# A minibinder against the helical face of a WXG100 protein

The surface covered by this binder was a long, mostly helical face of a WXG100 family type VII secretion target from Mycobacteriaceae. Leucine, isoleucine and aromatic side chains lined it, with polar residues among them and along its edges. The 78-residue minibinder laid a helix along this face and flanked it with strands and loops.

Target sequence: MGTGSDDAYTVDLDALDSLIDHMARFTRATDTNVDNIEAFVASMPWQGATEQAHKHWQAQWRSGVEDLQDGLRKIREGAKTAHENYSSAIKANLKMWEQ

Starting binder sequence: MKKKLIIKLEIDTDSLSEDDDDDFVDIYLKLFIKYIDKMRKYFEEYLKFLKENNPDKIEIEYEDDDDDFIITVTLKDD

Predicted complex (target, then binder):
């Protein structure tokens, strides 16, 4: 039946780095997708009051996308902070053993 | 003239699949996946709005590849 060492979380800092990088790449891709959507919509043959209503909806949609991107930025910042904290704790422990 | 919009949400599952033993990385991975799903649904909602207001002029095609979720929007020039 297992050892007593299974009750602690482990951290793979390289895997966390890879995940943080993937979050950054996804954020950049999302920015590109938003720009492409807005260019596509600008090329559509809207007419009259329908165009004005659509522009209003597009502005609200853009604001919602920005809120979602802020959420990912916060998740990514949290992961970076965890990476820094664990890296610092590892270095401090190694320094203790060097005496 | 036919105009296309391609929305590509790239997910590199190879780099994400290496952390099955790390509970801390798994927490952030699950948060990221939930964010991806919300962003996908938010784009789909807007594209459905475009289709509903332009039913004869817009075609939407969804493609779910292993590494990518792709939405193709075609504007018909009729």

All structures came from models, and their effects on binding were computed rather than measured. Each step mutated the reference, meaning the best design up to that point, and was compared with it.

## The binder's helix and its flanks

The first step changed binder Asp22 to Lys in the loop and Tyr35 to Ile in the helix, and predicted affinity decreased. Asp22 had touched target Val11 and hydrogen-bonded to the backbone of target Asp12, while Tyr35 had rested against target Phe26, Leu68, Gln69 and Leu72. The variant could not be placed reliably, so its contacts were unknown and neither mutation could be singled out. The starting design remained the reference.

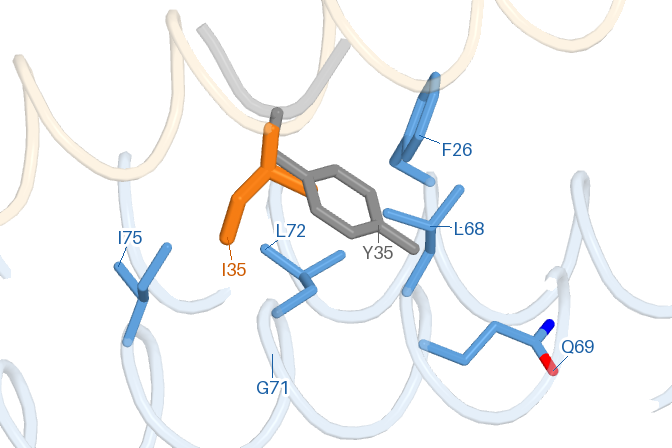
Tyr35 to Ile, laid onto the earlier pose near target Phe26, Leu68, Gln69 and Leu72, with the old side chain gray, the new one orange and target residues blue. Each close-up shows one of several predicted models, with close polar atoms joined by dashes; the description keeps to bonds found in a majority of the models.

Changing binder Ile6 to His, in the first strand, ranked lower and was dropped. Ile6 had only grazed target Asn33 and Asn36, and the variant's position on the target was uncertain. Isoleucine favors strands, so the cost may have lain in the binder's own fold, but the contacts offered no explanation.

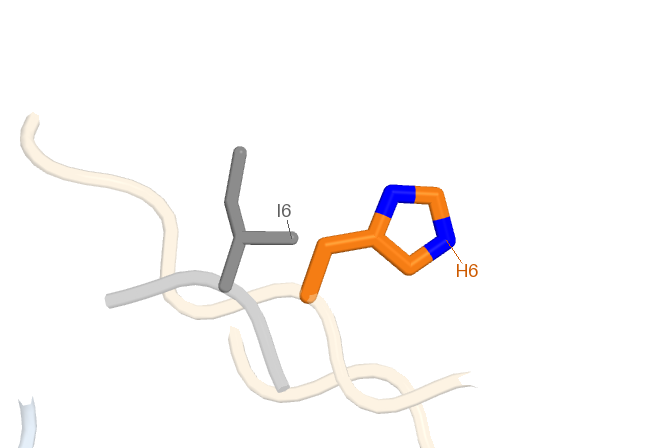
Ile6 to His, with no target residue near enough to be drawn.

With binder Phe49 to Lys, late in the helix, computed binding went up sharply. The phenylalanine had lain against target His54 and Trp57, whereas the lysine kept only Trp57. Elsewhere, binder Lys3 and Tyr46 gained hydrogen bonds to target Ser43 and Gln58, respectively, and binder Asn54 reached target Met44. Lysine can lay its carbon chain on an aromatic ring while keeping its charge in water, which may have let this end of the binder settle better. This variant became the reference.

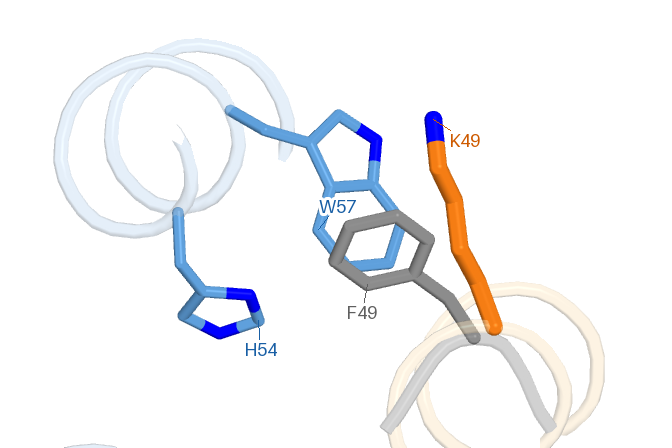
Phe49 to Lys beside target His54 and Trp57.

Binder Tyr42 to Met, also in the helix, left predicted affinity about the same and was not kept. Methionine preserved the backbone hydrogen bond to target Trp61 and the packing against Trp61, Gly64, Val65 and Leu68, while binder Ile58 picked up target Phe40. A flexible nonpolar chain apparently served this patch as well as a ring.

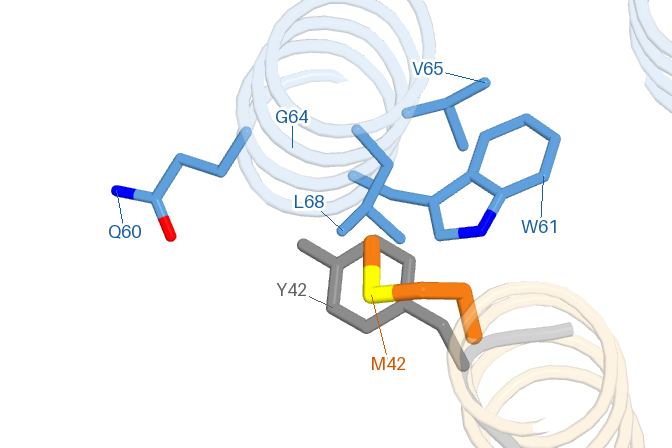
Tyr42 to Met among target Trp61, Gly64, Val65 and Leu68.

## The loop and the middle of the helix

In the binder's loop, Glu18 to Gln ranked level with the reference, which stayed in place. The glutamate had no stable partner, and the glutamine touched target Ala15. Binder Leu16 also gained target Ser18, while binder Val25 lost target Leu16. These small exchanges at the rim seemed to add up to little.

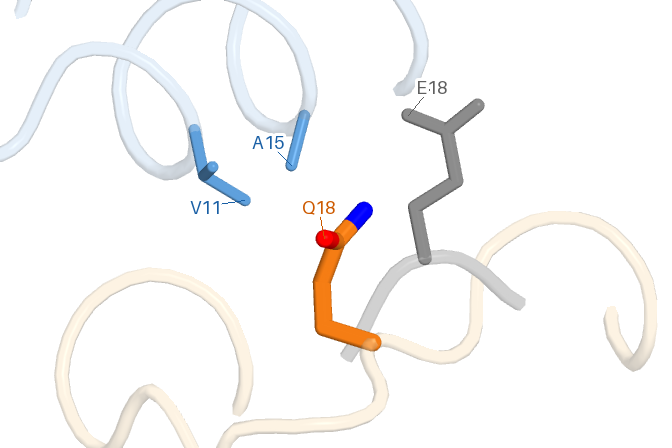
Glu18 to Gln near target Val11 and Ala15.

Binder Tyr35 to Ile was then tried alone, and computed binding held steady, so it was not adopted. The smaller side chain gave up target Phe26 and Leu68, kept Leu72 and reached Ile75, trading one set of hydrophobic neighbors for another. This cast suspicion on Lys22 in the first step, although that mutation was never isolated and the reference had since changed.

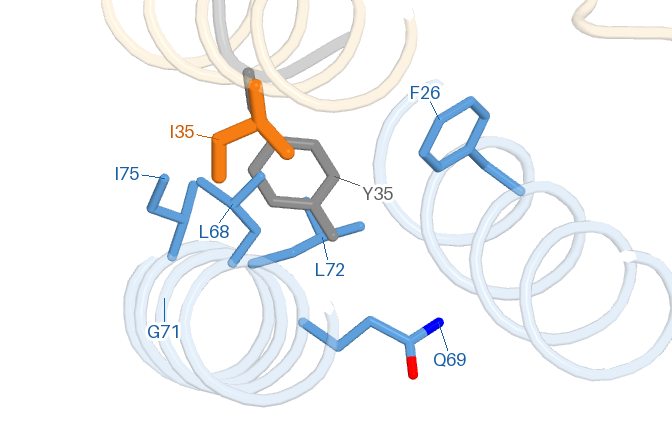
Tyr35 to Ile among target Phe26, Leu68, Leu72 and Ile75.

Binder Glu18 to Trp made no appreciable difference to predicted affinity and was set aside. Like the glutamate, the tryptophan found no lasting contact with the target. A large ring presumably offered little where it had no surface to cover.

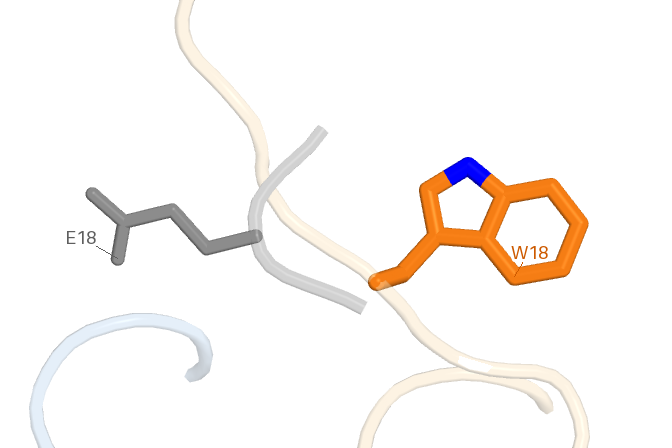
Glu18 to Trp, with the old binder laid onto the new pose and no target residue close enough to draw.

The next step paired binder Glu10 to Arg, in the first strand, with Tyr42 to Glu, and it ranked far lower. Glu10 had brushed target His22 and Phe26, and Arg10 brushed only Phe26. Glu42 lost the backbone bond and packing around target Trp61, merely skimming Trp57 and Gln60. The binder shifted, making some new contacts but losing hydrogen bonds from its Lys3 to target Ser43 and from its Tyr28 to the backbone of target Gly78.

A carboxylate on a nonpolar patch was a plausible cause, because separating a charge from water is costly. Arg10 could also have contributed, and the pair was discarded.

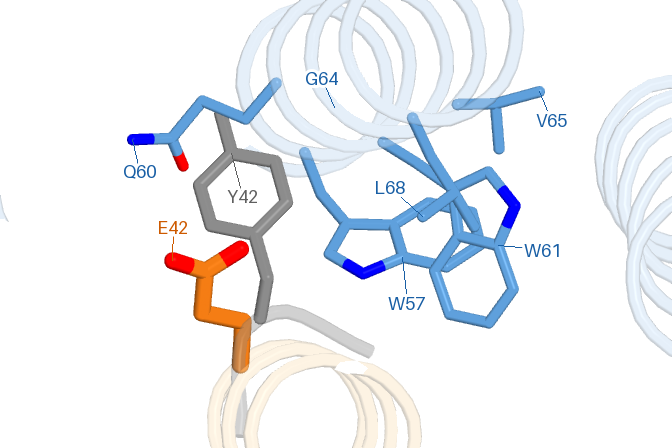
Tyr42 to Glu with target Trp57, Gln60, Trp61, Val65 and Leu68.

## Around target His22 and Phe40

Predicted affinity increased when binder Leu16 to Tyr, in the loop, was combined with Ile58 to Leu, in the second strand. Leu16 had touched target His22. Tyr16 covered target Ser18, Leu19 and His22, hydrogen-bonding to His22 and the Ser18 backbone. Leu58 retained target Met44 and added Phe40. Binder Glu10 gained a backbone bond to target His22, while binder Lys3 lost its bond to target Ser43. Either mutation could have helped by covering more surface, and both entered the new reference.

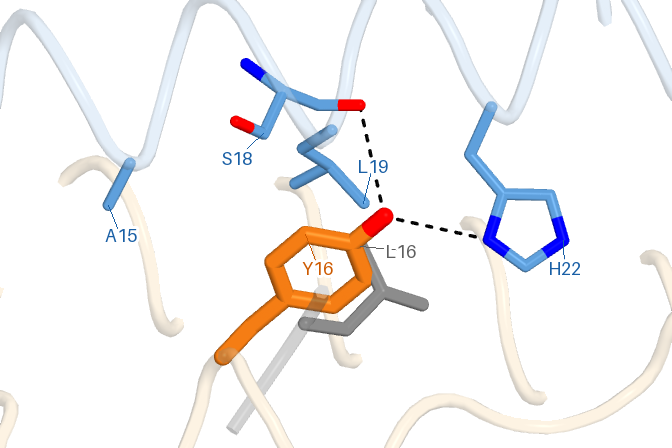
Leu16 to Tyr beside target Ala15, Ser18, Leu19 and His22.

Shortening binder Glu10 to Asp left the ranking essentially unchanged, and glutamate stayed. Both residues formed a backbone hydrogen bond to target His22 and a salt bridge with target Arg25, with aspartate also leaning against His22. Either acid could evidently reach the arginine.

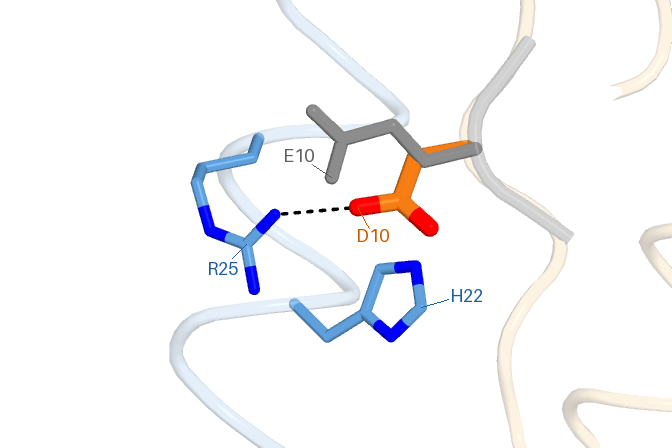
Glu10 to Asp beside target His22 and Arg25.

Computed binding hardly moved with binder Val25 to Thr, early in the helix, and the mutation was not retained. Valine had nestled against target Ala15 and Leu16, whereas threonine only grazed target Asp12, Leu16 and Leu19. Binder Lys3 gained contact with target Ser43. The weaker local packing seemed to matter little.

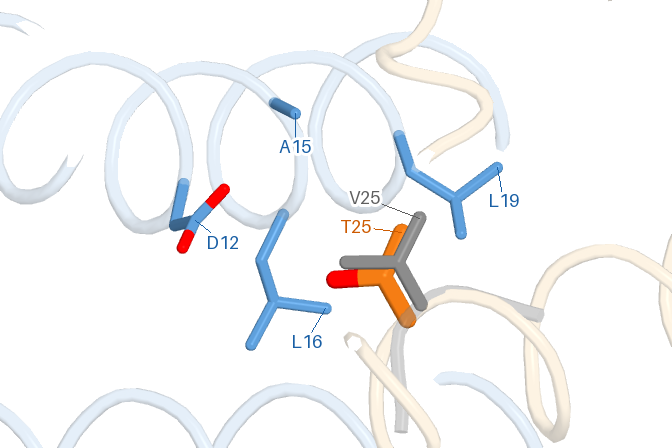
Val25 to Thr near target Asp12, Ala15, Leu16 and Leu19.

Binder Ile7 to Gln together with Glu10 to Leu, both in the first strand, brought computed binding down. Gln7 kept contact with target Asn33 and Ile37 and added hydrogen bonds to Asn33. Leu10 kept the backbone bond to target His22 and lay against Arg25, Phe26 and Ala29, but the salt bridge was gone. Binder Leu9 lost target Phe26, and binder Met39 gained target Gln69. The missing charge pair or the more polar residue beside target Ile37 might have outweighed the additions. Neither mutation was carried forward.

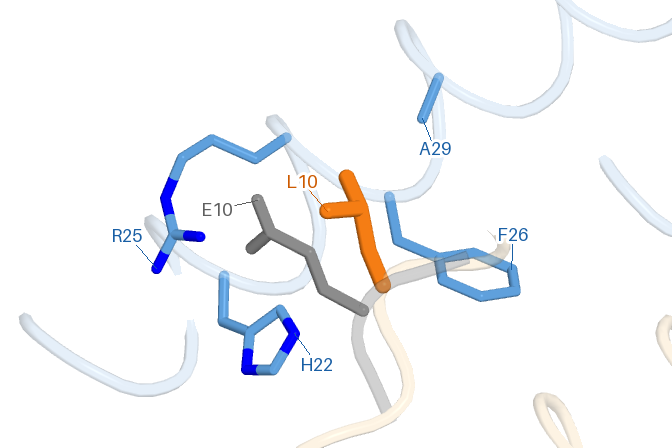
Glu10 to Leu beside target His22, Arg25, Phe26 and Ala29.

Binder Tyr16 to Arg with Phe24 to Leu, at the start of the helix, ranked about even and left the reference unchanged. Arg16 held none of the tyrosine's contacts. Leu24 settled against target Ala82 and Tyr86, where Phe24 had only skimmed Tyr86, and binder Leu75 lost target Met44. A gain may have offset a loss, or Tyr16 may have contributed less than its contacts suggested.

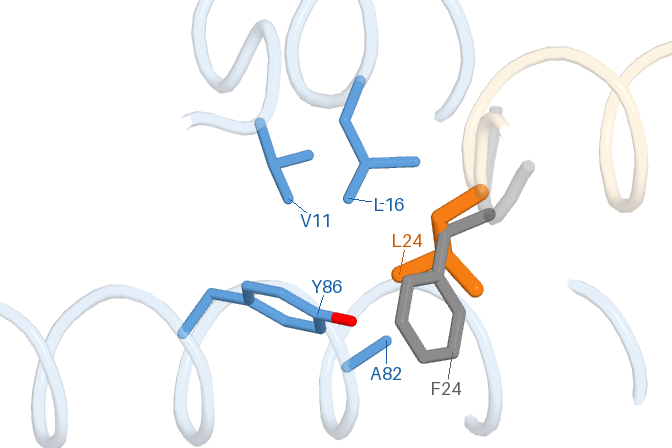
Phe24 to Leu near target Val11, Leu16, Ala82 and Tyr86.

## Along the first strand and the far end of the helix

Replacing binder Lys8 with His had little effect on predicted affinity, so lysine remained. Both made the same hydrogen bond to target Asn33 through the binder's backbone, which probably explained why the side chain mattered so little.

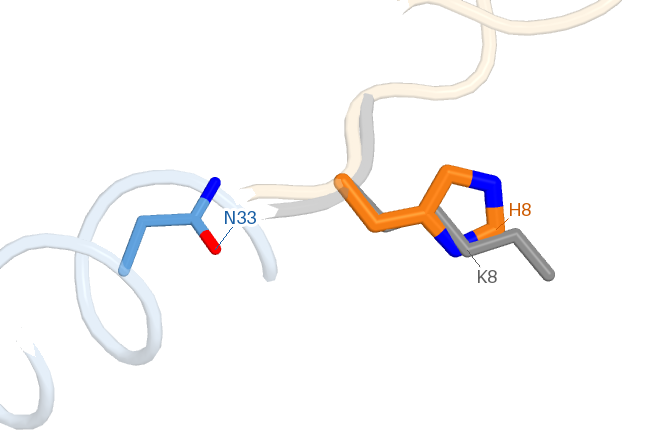
Lys8 to His beside target Asn33.

Binder Lys49 to Arg ranked much like the reference and was passed over. Arginine lay on target Trp57 just as lysine had, and binder Lys3 regained its hydrogen bond and packing with target Ser43. The result fitted the idea that a long, positively charged side chain suited this edge.

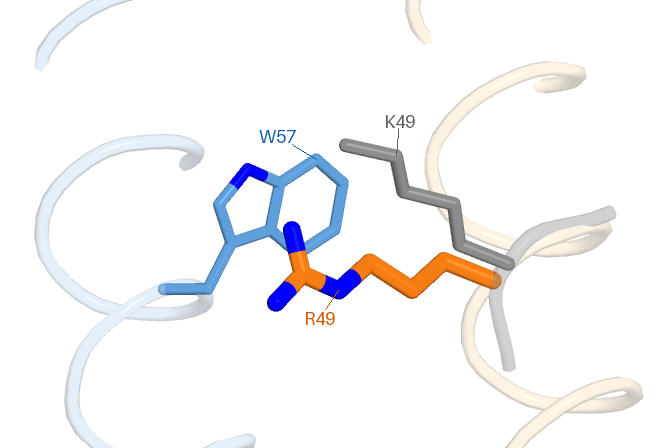
Lys49 to Arg against target Trp57.

After binder Tyr42 to Val, computed binding stayed roughly where it was, and tyrosine was kept. Valine preserved its own backbone bond to target Trp61 and its packing on Trp61 and Leu68, but lost Gly64, Val65 and the bond to the Trp61 backbone. Binder Phe43 gained target Val34, while binder Tyr35 lost a bond to the backbone of target Leu68. Alongside the methionine result, this suggested that nonpolar character counted for more than size here.

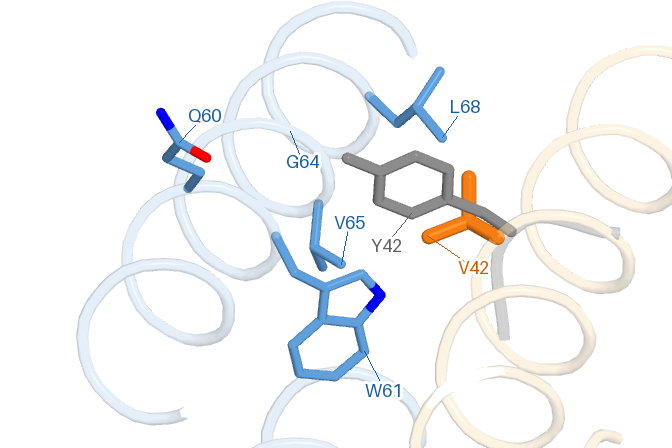
Tyr42 to Val with target Trp61, Gly64, Val65 and Leu68.

Binder Leu9 to Tyr, in the first strand, increased predicted affinity. Leucine had contacted only target Phe26. Tyrosine extended over Phe26, Ala29 and Thr30 and hydrogen-bonded to Thr30. Binder Lys3 gained packing and a hydrogen bond to the backbone of target Ser43, while binder Met39 and Leu75 lost target Val65 and Met44, respectively. The ring probably filled the site better while giving its hydroxyl a polar partner. This design became the reference.

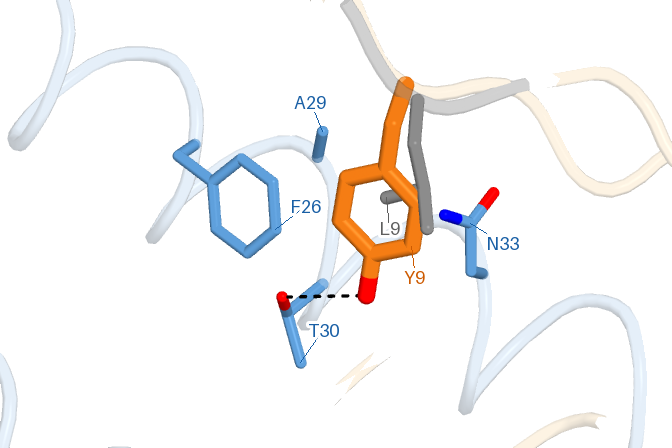
Leu9 to Tyr among target Phe26, Ala29, Thr30 and Asn33.

Changing binder Asp12 to Gly, in the loop, left the ranking about the same and was not adopted. Both residues made only glancing contact with target His22, so removing the side chain apparently sacrificed little.

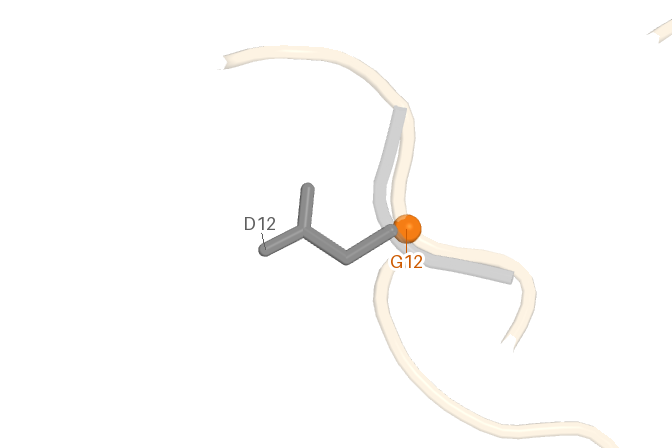
Asp12 to Gly, with no target residue near enough to be drawn.

## The whole interface

The best design carried Leu9 to Tyr, Leu16 to Tyr, Phe49 to Lys and Ile58 to Leu. It ranked far higher than the start, and its interface was modelled with confidence.

Final binder sequence: MKKKLIIKYEIDTDSYSEDDDDDFVDIYLKLFIKYIDKMRKYFEEYLKKLKENNPDKLEIEYEDDDDDFIITVTLKDD

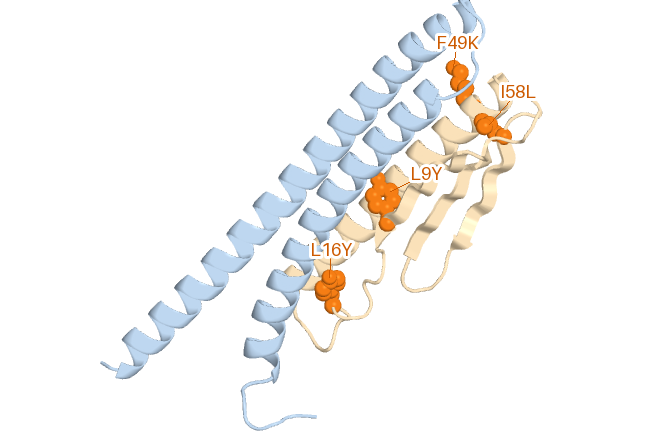
The final complex, with the target pale blue, the binder pale orange and side chains that differ from the start shown as orange spheres.

The predictions favored a largely nonpolar core. Binder Phe32, Tyr35 and Met39 covered the area around target Phe26, Leu68 and Leu72, while binder Tyr42, Phe43 and Tyr46 gathered around target Trp61. Binder Leu5, Leu58, Val73 and Leu75 covered target Phe40. Most of these residues were never varied, so their roles were inferred from contacts. Binder position 35 tolerated isoleucine, and position 42 tolerated methionine or valine.

The clearest preferences were lysine or arginine over phenylalanine at binder position 49, beside target Trp57, and tyrosine at binder position 9, between target Phe26 and Thr30. Binder Tyr16 and Leu58 were supported only as a pair. The changes tried alone at binder positions 8, 12, 18 and 25 offered no clear gain.

The predictions argued against histidine at binder position 6. On the weaker evidence of paired mutations, they also favored keeping an acid at binder position 10 for target Arg25 and a nonpolar residue at 7, and avoiding lysine at 22 and glutamate on the hydrophobic patch beneath 42.